Researcher: The target is a bacterial Clp ATPase C-terminal domain-containing protein.

Target sequence: MGRLPVVGSVSQLEAEALVRILVEPRNALVKQYQRLFEFEDIELDVTEEALAAIADQALSRGTGARGLRAILEEVLLDVMYELPGDDEAGRVVVDLDSVQGETPPTVVPRSADHPDRAAS

Starting minibinder: MSDLERLHNFAVKVLEARIAKAEEIIKESPEEAKRWLKKTLRWVRKLIKFFKEQGFDPEGISILERLEERIKEMLEALQ

Co-folded model of the target and the binder:
Amino acid sequence: MGRLPVVGSVSQLEAEALVRILVEPRNALVKQYQRLFEFEDIELDVTEEALAAIADQALSRGTGARGLRAILEEVLLDVMYELPGDDEAGRVVVDLDSVQGETPPTVVPRSADHPDRAAS
Amino acid sequence: MSDLERLHNFAVKVLEARIAKAEEIIKESPEEAKRWLKKTLRWVRKLIKFFKEQGFDPEGISILERLEERIKEMLEALQ
């Protein structure tokens, strides 16, 4: 359903605040889970569209900031489940489709992601 | 709950899911299950090292060590 176009919408302001919690440098939830990917030398990239979708789902569930972590973990579990010991993965991209459950997060091989990083 | 405790809980969920998957893979391809478990074993060892370096609660580290032992037992059974 469409929202009011005005910036003062409560739902839109709440979503923007939740996105800040996800990515604000001092308290970024995404950064905390990046540490697990770093053990495998894998970058985690969560797109702006994905962040907005995570925030919207948390609002829709009525859980607010508490729900952000749950939704993020649901998405990351699907990809982290596949990655231990994957020497070829260089970057994981969580996009809108990933959050909506339509596709798994995209795994970019090291050679395709940064050709210079793949050189020996 | 602290950020480190949450990260630990997430890692345990991933490990448990991978162990459950290995039990399914064994029925169809023991060689694939062996590869899967060896990858999981390397990862749990990195997790144990990390949480020990952070000074994490010994009971939490023990959980990871029991999962490591279970993976090792499954690998032995497949040899």
């Amino acid at each position: 359903m469409g929202r009011l176009p005005v910036v003062g919408s409560v739902s839109q302001l709440e979503a923007e605040a939740l996105v800040r919690i996800l990515v604000e440098p001092r308290n970024a939830l995404v950064k905390q889970y990046q540490r697990l990917f770093e053990f495998e030398d894998i970058e985690l990239d969560v797109t702006e569209e994905a962040l907005a979708a995570i925030a919207d789902q948390a609002l829709s569930r009525g859980t607010g900031a508490r729900g952000l972590r749950a939704i993020l973990e649901e998405v990351l579990l699907d990809v982290m489940y596949e990655l231990p010991g994957d020497d070829e993965a260089g970057r994981v991209v969580v996009d809108l489709d990933s959050v909506q459950g339509e596709t798994p997060p995209t795994v970019v091989p090291r050679s395709a992601d940064h050709p210079d990083r793949a050189a020996s | 709950m602290s950020d480190l405790e949450r990260l630990h809980n997430f890692a345990v969920k991933v490990l448990e899911a991978r162990i459950a998957k290995a039990e399914e893979i064994i029925k169809e391809s023991p060689e694939e299950a062996k590869r899967w478990l060896k990858k999981t074993l390397r990862w749990v060892r990195k997790l144990i090292k990390f949480f020990k370096e952070q000074g994490f609660d010994p009971e939490g580290i023990s959980i990871l060590e029991r999962l490591e032992e279970r993976i090792k037992e499954m690998l032995e059974a497949l040899q």

Modeller: All structures and effects here are computed predictions, and real binding may differ.

Researcher: What happens on changing the binder's valine 14 to isoleucine in its first helix and lysine 46 to phenylalanine in its second?

Modeller: The pair is predicted to diminish binding sharply. In the parent sequence, Val14 rests against the target's Met80, while Lys46 hydrogen-bonds to the backbone of target Phe39 and forms a salt bridge with target Glu40. Phenylalanine cannot make those polar links, and isoleucine adds bulk. The variant has no reliable placement, so either could be responsible.

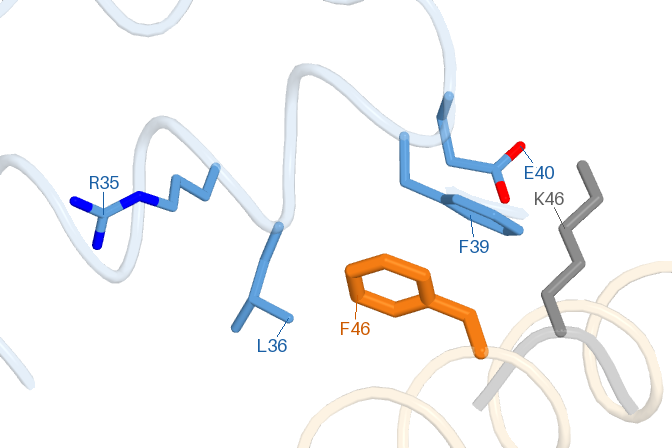
Lysine 46 to phenylalanine near target Phe39 and Glu40, with the old side chain gray, the new one orange and target residues blue. Dashes in these pictures mark polar contacts in a single prediction; the text goes by what most predictions agree on, which may be fewer bonds.

Researcher: What about arginine 18 to valine, in the first helix, with lysine 46 to tryptophan?

Modeller: Predicted binding is greatly diminished. The binder's Arg18 lies against the target's Tyr81 and Pro84 and hydrogen-bonds to the Tyr81 backbone. Valine lacks that reach and polarity, and tryptophan removes the charge at binder position 46. The model finds no convincing complex to separate their effects.

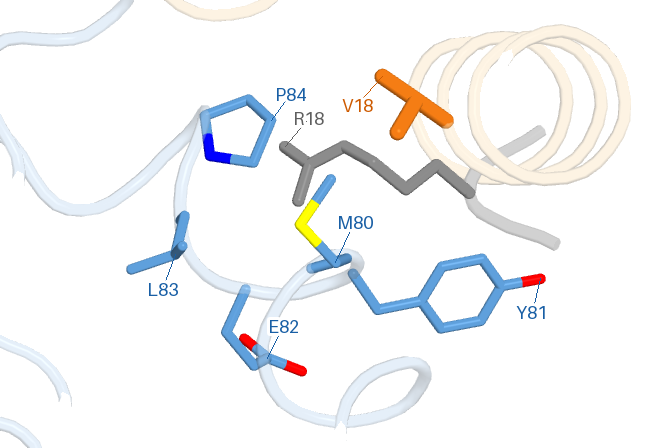
Arginine 18 to valine near target Met80, Tyr81 and Pro84.

Researcher: And leucine 7 to isoleucine with lysine 21 to leucine, toward opposite ends of that helix?

Modeller: These too are expected to diminish binding severely. The binder's Leu7 nestles against target Tyr33 and Leu36, and its Lys21 lies along target Tyr81. Isoleucine branches closer to the backbone and may fit differently, while leucine is shorter than lysine and uncharged. With the variant's position uncertain, these remain guesses.

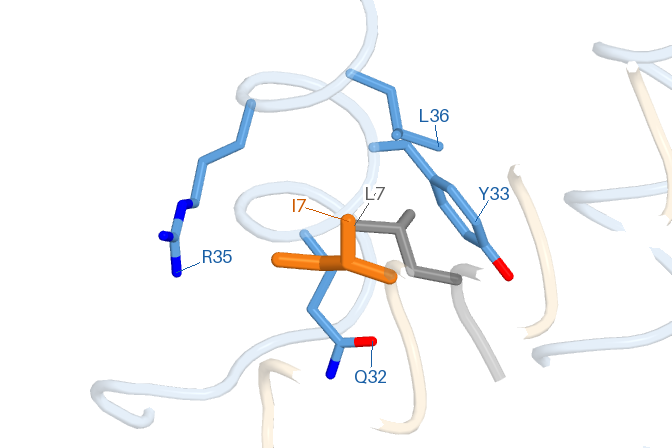
Leucine 7 to isoleucine beside target Tyr33 and Leu36.

Researcher: How does phenylalanine 10 to arginine fare with lysine 13 to leucine, one turn along?

Modeller: The prediction is heavily diminished binding, with no trustworthy arrangement. The binder's Phe10 sits among the target's Tyr33, Leu36, Glu73, Leu76, Leu77 and Met80, whereas its Lys13 only grazes Glu73. Putting a charge into that mostly hydrophobic patch is the likelier problem, though neither change is tested alone.

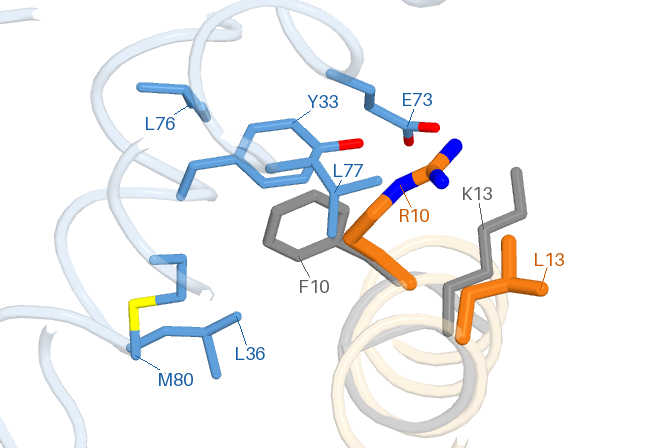
Phenylalanine 10 to arginine and lysine 13 to leucine, laid onto the parent's pose near target Tyr33, Glu73 and Met80.

Researcher: Suppose we change arginine 18 to glutamine and lysine 21 to glycine.

Modeller: That is predicted to diminish binding, and the variant cannot be placed with confidence. Both original binder residues lean on the target's Tyr81. Glutamine is shorter than arginine, and glycine has no side chain and tends to loosen helices, so together they may leave that ring less covered.

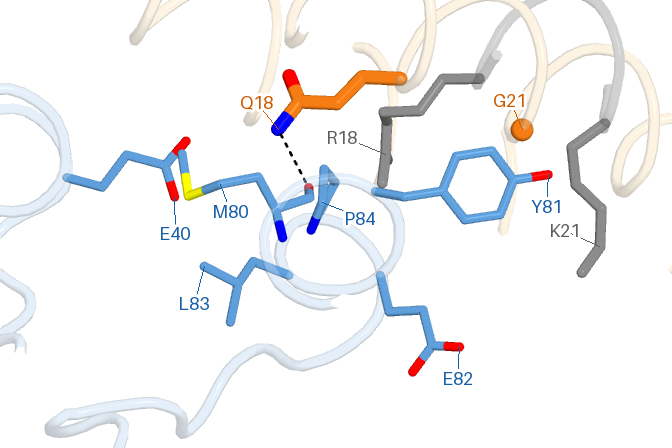
Arginine 18 to glutamine and lysine 21 to glycine near target Tyr81 and Pro84.

Researcher: What does aspartate 3 to asparagine do, at the start of the first helix?

Modeller: Predicted binding is about unchanged. The binder's Asp3 hydrogen-bonds to the target's Gln32; Asn3 still touches it but loses the bond, which suggests that bond contributes little. The parent sequence stays as it is.

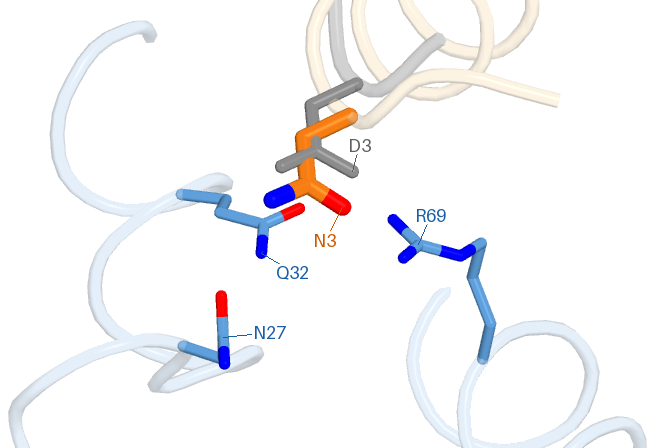
Aspartate 3 to asparagine near target Gln32 and Arg69.

Researcher: And valine 14 to tyrosine by itself?

Modeller: It is predicted to diminish binding drastically. The binder's compact valine meets target Met80, and with tyrosine no dependable complex emerges. I infer there is too little room for a large ring.

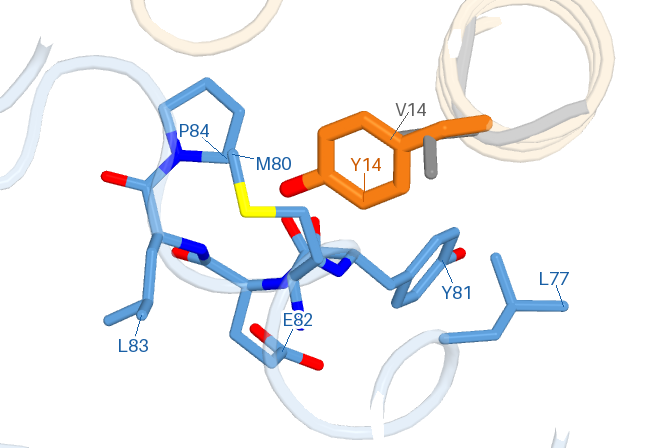
Valine 14 to tyrosine, laid onto the parent's pose near target Leu77, Met80 and Tyr81.

Researcher: What about phenylalanine 10 to tryptophan with valine 14 to leucine?

Modeller: Modelled binding is again much diminished. The original binder residues sit a turn apart and share the target's Met80. Both replacements stay hydrophobic but grow, so crowding is plausible, although the variant's placement is too uncertain to show it.

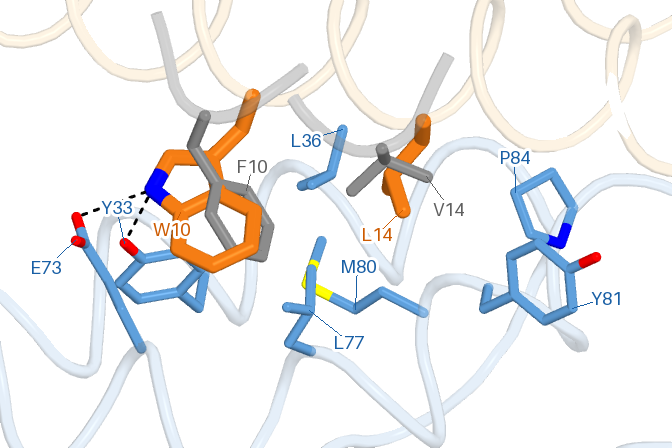
Phenylalanine 10 to tryptophan and valine 14 to leucine near target Tyr33, Leu77 and Met80.

Researcher: How does leucine 7 to phenylalanine do alone?

Modeller: It is expected to diminish binding steeply, leaving no credible docking. The site beside target Tyr33 and Leu36 seems to need leucine's shape, which a flat, rigid ring cannot copy.

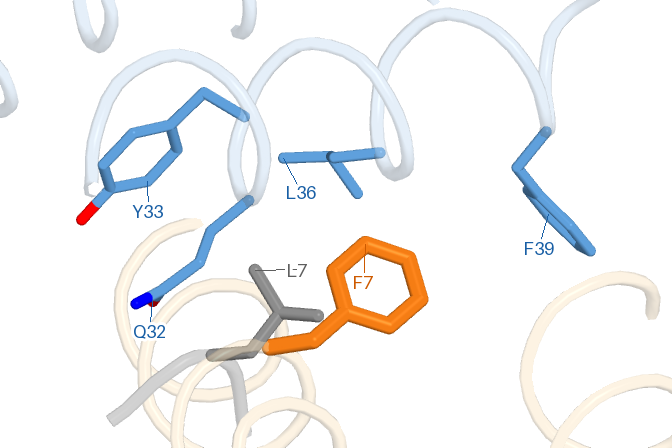
Leucine 7 to phenylalanine beside target Tyr33, Leu36 and Phe39.

Researcher: In the second helix, what about tryptophan 36 to histidine and lysine 46 to histidine?

Modeller: Together they are predicted to boost binding, and this variant becomes the parent sequence. Binder position 36 trades contact with target Tyr81 for a backbone-to-backbone hydrogen bond with target Gly85. His46 keeps lysine's contact and hydrogen bond with target Phe39 but drops the Glu40 salt bridge.

The binder's Arg18 leaves Tyr81 and pairs with Glu40 instead, its Lys39 pairs with target Asp87, and its Phe10 slips off Met80. The smaller residue at 36 may let the binder settle differently, but neither change can take sole credit.

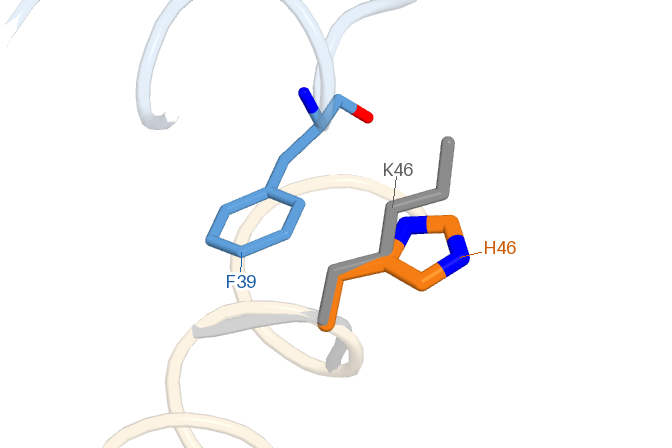
Lysine 46 to histidine at target Phe39, with the old binder laid onto the new pose.

Researcher: From there, what do leucine 7 to phenylalanine and glutamate 24 to threonine do?

Modeller: They are predicted to diminish binding substantially, with no settled complex. The binder's Leu7 now touches target Gln32, Tyr33 and Leu36, while Glu24, late in the first helix, just brushes target Tyr81. Given its earlier effect alone, phenylalanine is the main suspect.

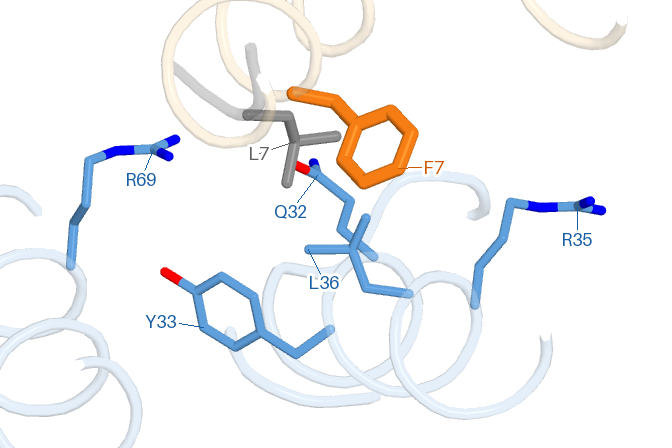
Leucine 7 to phenylalanine near target Gln32, Tyr33 and Leu36.

Researcher: What about threonine 40 to valine, in the second helix?

Modeller: A large boost in binding is predicted, and the change is carried forward. The binder's Thr40 has no consistent target contact, but Val40 sits against the target's Pro84. Swapping a hydroxyl for a methyl keeps the shape and probably suits proline's nonpolar ring. The binder's Arg18 also gains contact with Pro84, and its Phe10 returns to target Met80 while leaving Leu76.

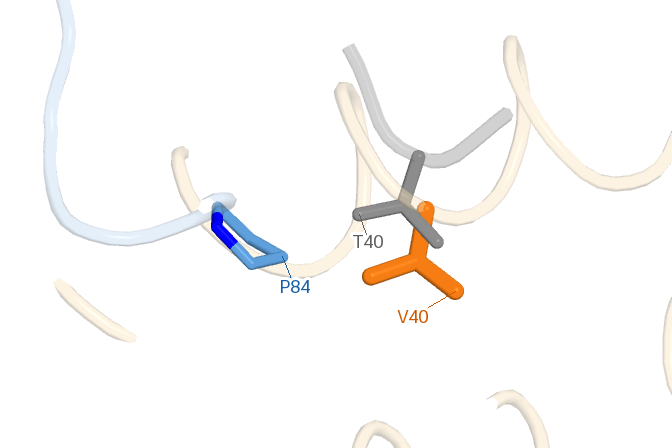
Threonine 40 to valine beside target Pro84.

Researcher: In the same helix, how do lysine 39 to phenylalanine and leucine 47 to lysine fare?

Modeller: They are expected to diminish binding greatly. The binder's Lys39 hydrogen-bonds to the backbone of target Pro84 and pairs with Asp87; phenylalanine lies along target Gly85, Asp86 and Asp87 without either link. Binder position 47 gives up its hydrophobic contact with target Phe39, and the new lysine bonds to target Glu40 and the Leu36 backbone. The binder's Arg18 loses its own Glu40 bridge, and Leu7 and Phe10 each lose a hydrophobic partner. The new links apparently fail to compensate.

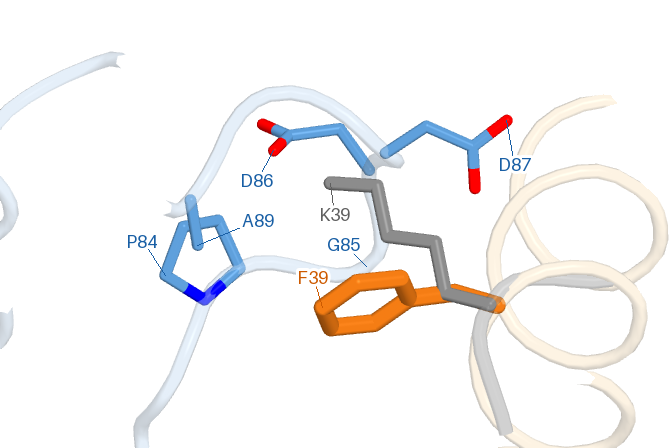
Lysine 39 to phenylalanine near target Pro84 and Asp87, with the old binder laid onto the new pose.

Researcher: And aspartate 3 to serine with phenylalanine 10 to tyrosine?

Modeller: Binding is predicted to diminish. The binder's Asp3 now forms a salt bridge with target Arg69, which serine replaces with hydrogen bonds to Arg69 and Gln32. Tyr10 keeps phenylalanine's contacts and adds hydrogen bonds to the backbone of target Glu73 and Leu77. Burying a hydroxyl may cost more than those bonds return, or the lost charge may matter.

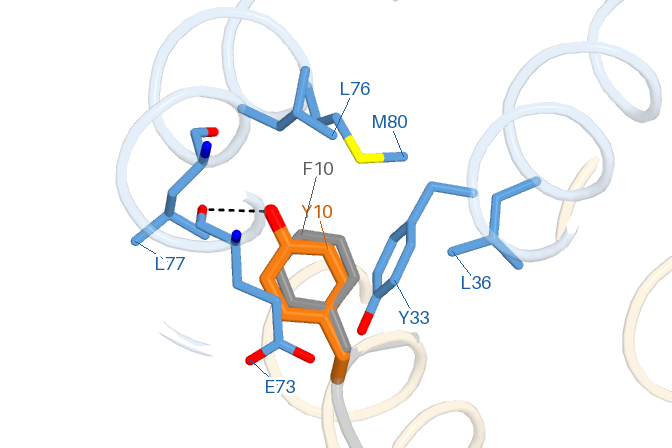
Phenylalanine 10 to tyrosine among target Tyr33, Glu73, Leu77 and Met80.

Researcher: What if phenylalanine 10 to tyrosine comes with alanine 17 to valine instead?

Modeller: Then predicted binding is diminished by a wide margin. The binder's Tyr10 hydrogen-bonds to the backbone of target Leu76 and Leu77 but no longer nestles against Leu77 and Met80. Its Val17 adds Leu77 to alanine's contact with target Tyr81. Tyrosine features in both setbacks, though valine, a poorer helix former than alanine, could contribute.

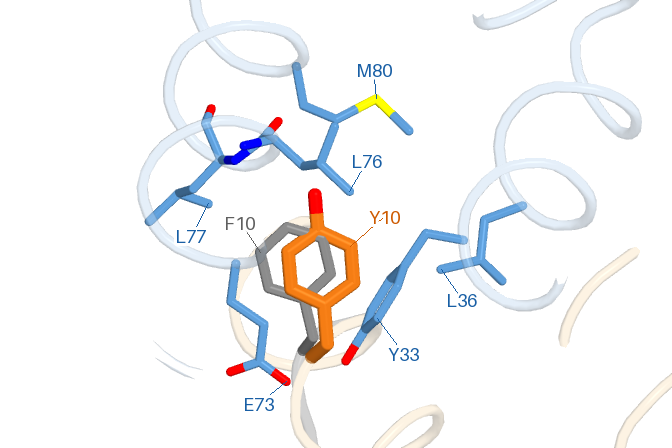
Phenylalanine 10 to tyrosine near target Leu76, Leu77 and Met80.

Researcher: What comes of arginine 6 to lysine and alanine 17 to leucine, both in the first helix?

Modeller: The model predicts a boost in binding, making this the parent sequence. The binder's Arg6 holds its positive charge close to target Arg69; Lys6, though also positive, keeps the contact without that close approach. Leu17 spans target Leu77 and Tyr81, where alanine meets only Tyr81. Less repulsion, fuller hydrophobic contact or both may outweigh a lost salt bridge between binder Arg35 and target Asp87.

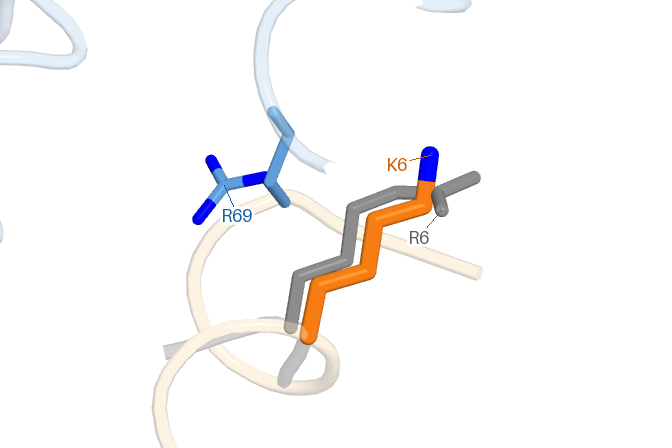
Arginine 6 to lysine beside target Arg69.

Researcher: What about phenylalanine 10 to isoleucine with valine 14 to leucine?

Modeller: That is predicted to diminish binding sharply. The binder's Ile10 touches only target Tyr33, abandoning Leu36, Glu73, Leu77 and Met80, while Leu14 keeps valine's Met80 contact. The binder's Lys13 gains a salt bridge to Glu73, but its Asp3 and Arg42 lose theirs. An underfilled patch at position 10 is a likely contributor.

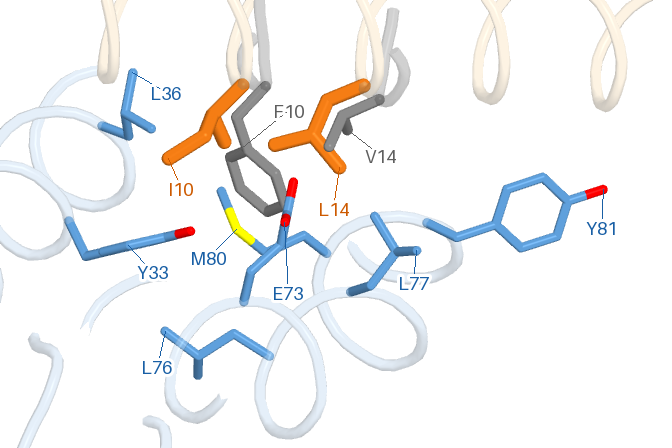
Phenylalanine 10 to isoleucine and valine 14 to leucine near target Tyr33, Leu77 and Met80.

Researcher: And valine 14 to phenylalanine?

Modeller: Modelled binding is severely diminished, and no reliable complex forms. This echoes tyrosine at the same binder position without the hydroxyl, pointing to bulk beside target Met80 as the trouble.

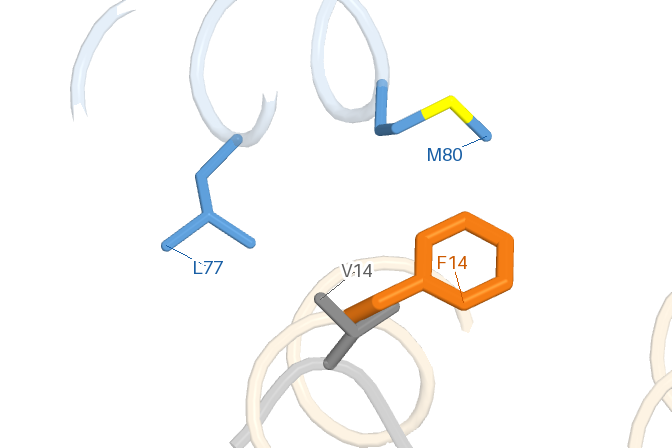
Valine 14 to phenylalanine near target Leu77 and Met80.

Researcher: What does aspartate 3 to glutamate do?

Modeller: It leaves predicted binding much the same, so the parent sequence stands. The binder's longer Glu3 keeps the salt bridge with target Arg69 but loses aspartate's close packing against it. Either acid seems to serve.

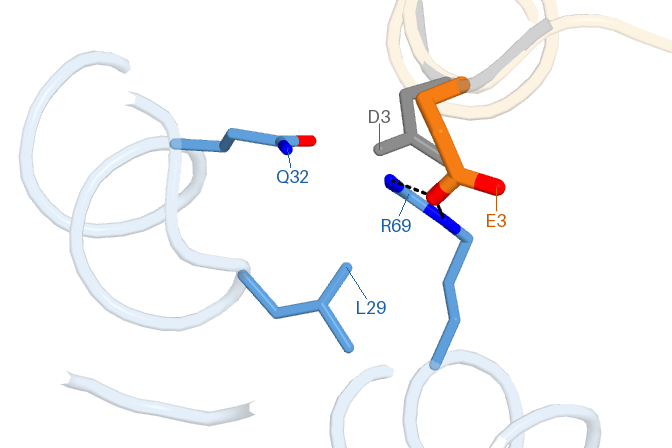
Aspartate 3 to glutamate near target Gln32 and Arg69.

Researcher: Which design comes out best overall?

Modeller: The one carrying arginine 6 to lysine, alanine 17 to leucine, tryptophan 36 to histidine, threonine 40 to valine and lysine 46 to histidine. Its interface is confidently modelled, and its predicted binding is greatly boosted over the start.

Final sequence: MSDLEKLHNFAVKVLELRIAKAEEIIKESPEEAKRHLKKVLRWVRHLIKFFKEQGFDPEGISILERLEERIKEMLEALQ

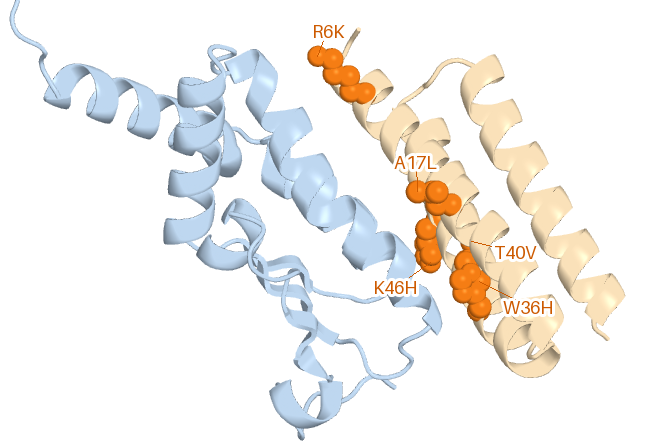
The final complex, with the target pale blue, the binder pale orange and side chains that differ from the start as orange spheres.

Researcher: So what does this target want from a binder?

Modeller: The predictions favor closely fitted hydrophobic side chains along the binder's first helix: Leu7 against target Tyr33 and Leu36, Phe10 reaching from there to Leu77 and Met80, and a small Val14 on Met80. Leu17 covers target Leu77 and Tyr81, though its benefit appears only alongside Lys6.

On the second helix, the clearest predicted gain is nonpolar Val40 against target Pro84. The histidines at 36 and 46 are favored as a pair, and the binder's Trp43, His46, Leu47 and Phe50 surround target Phe39. Around these, complementary charges pair binder Arg18 with target Glu40, binder Lys39 with target Asp87, and an acid at the tolerant binder position 3 with target Arg69.

The predictions argue against aromatic rings at binder positions 7 and 14. With less certainty, since these changes come in pairs, they also disfavor replacing Phe10, shortening Arg18 or Lys21, and putting a ring at 39 or a charge at 47.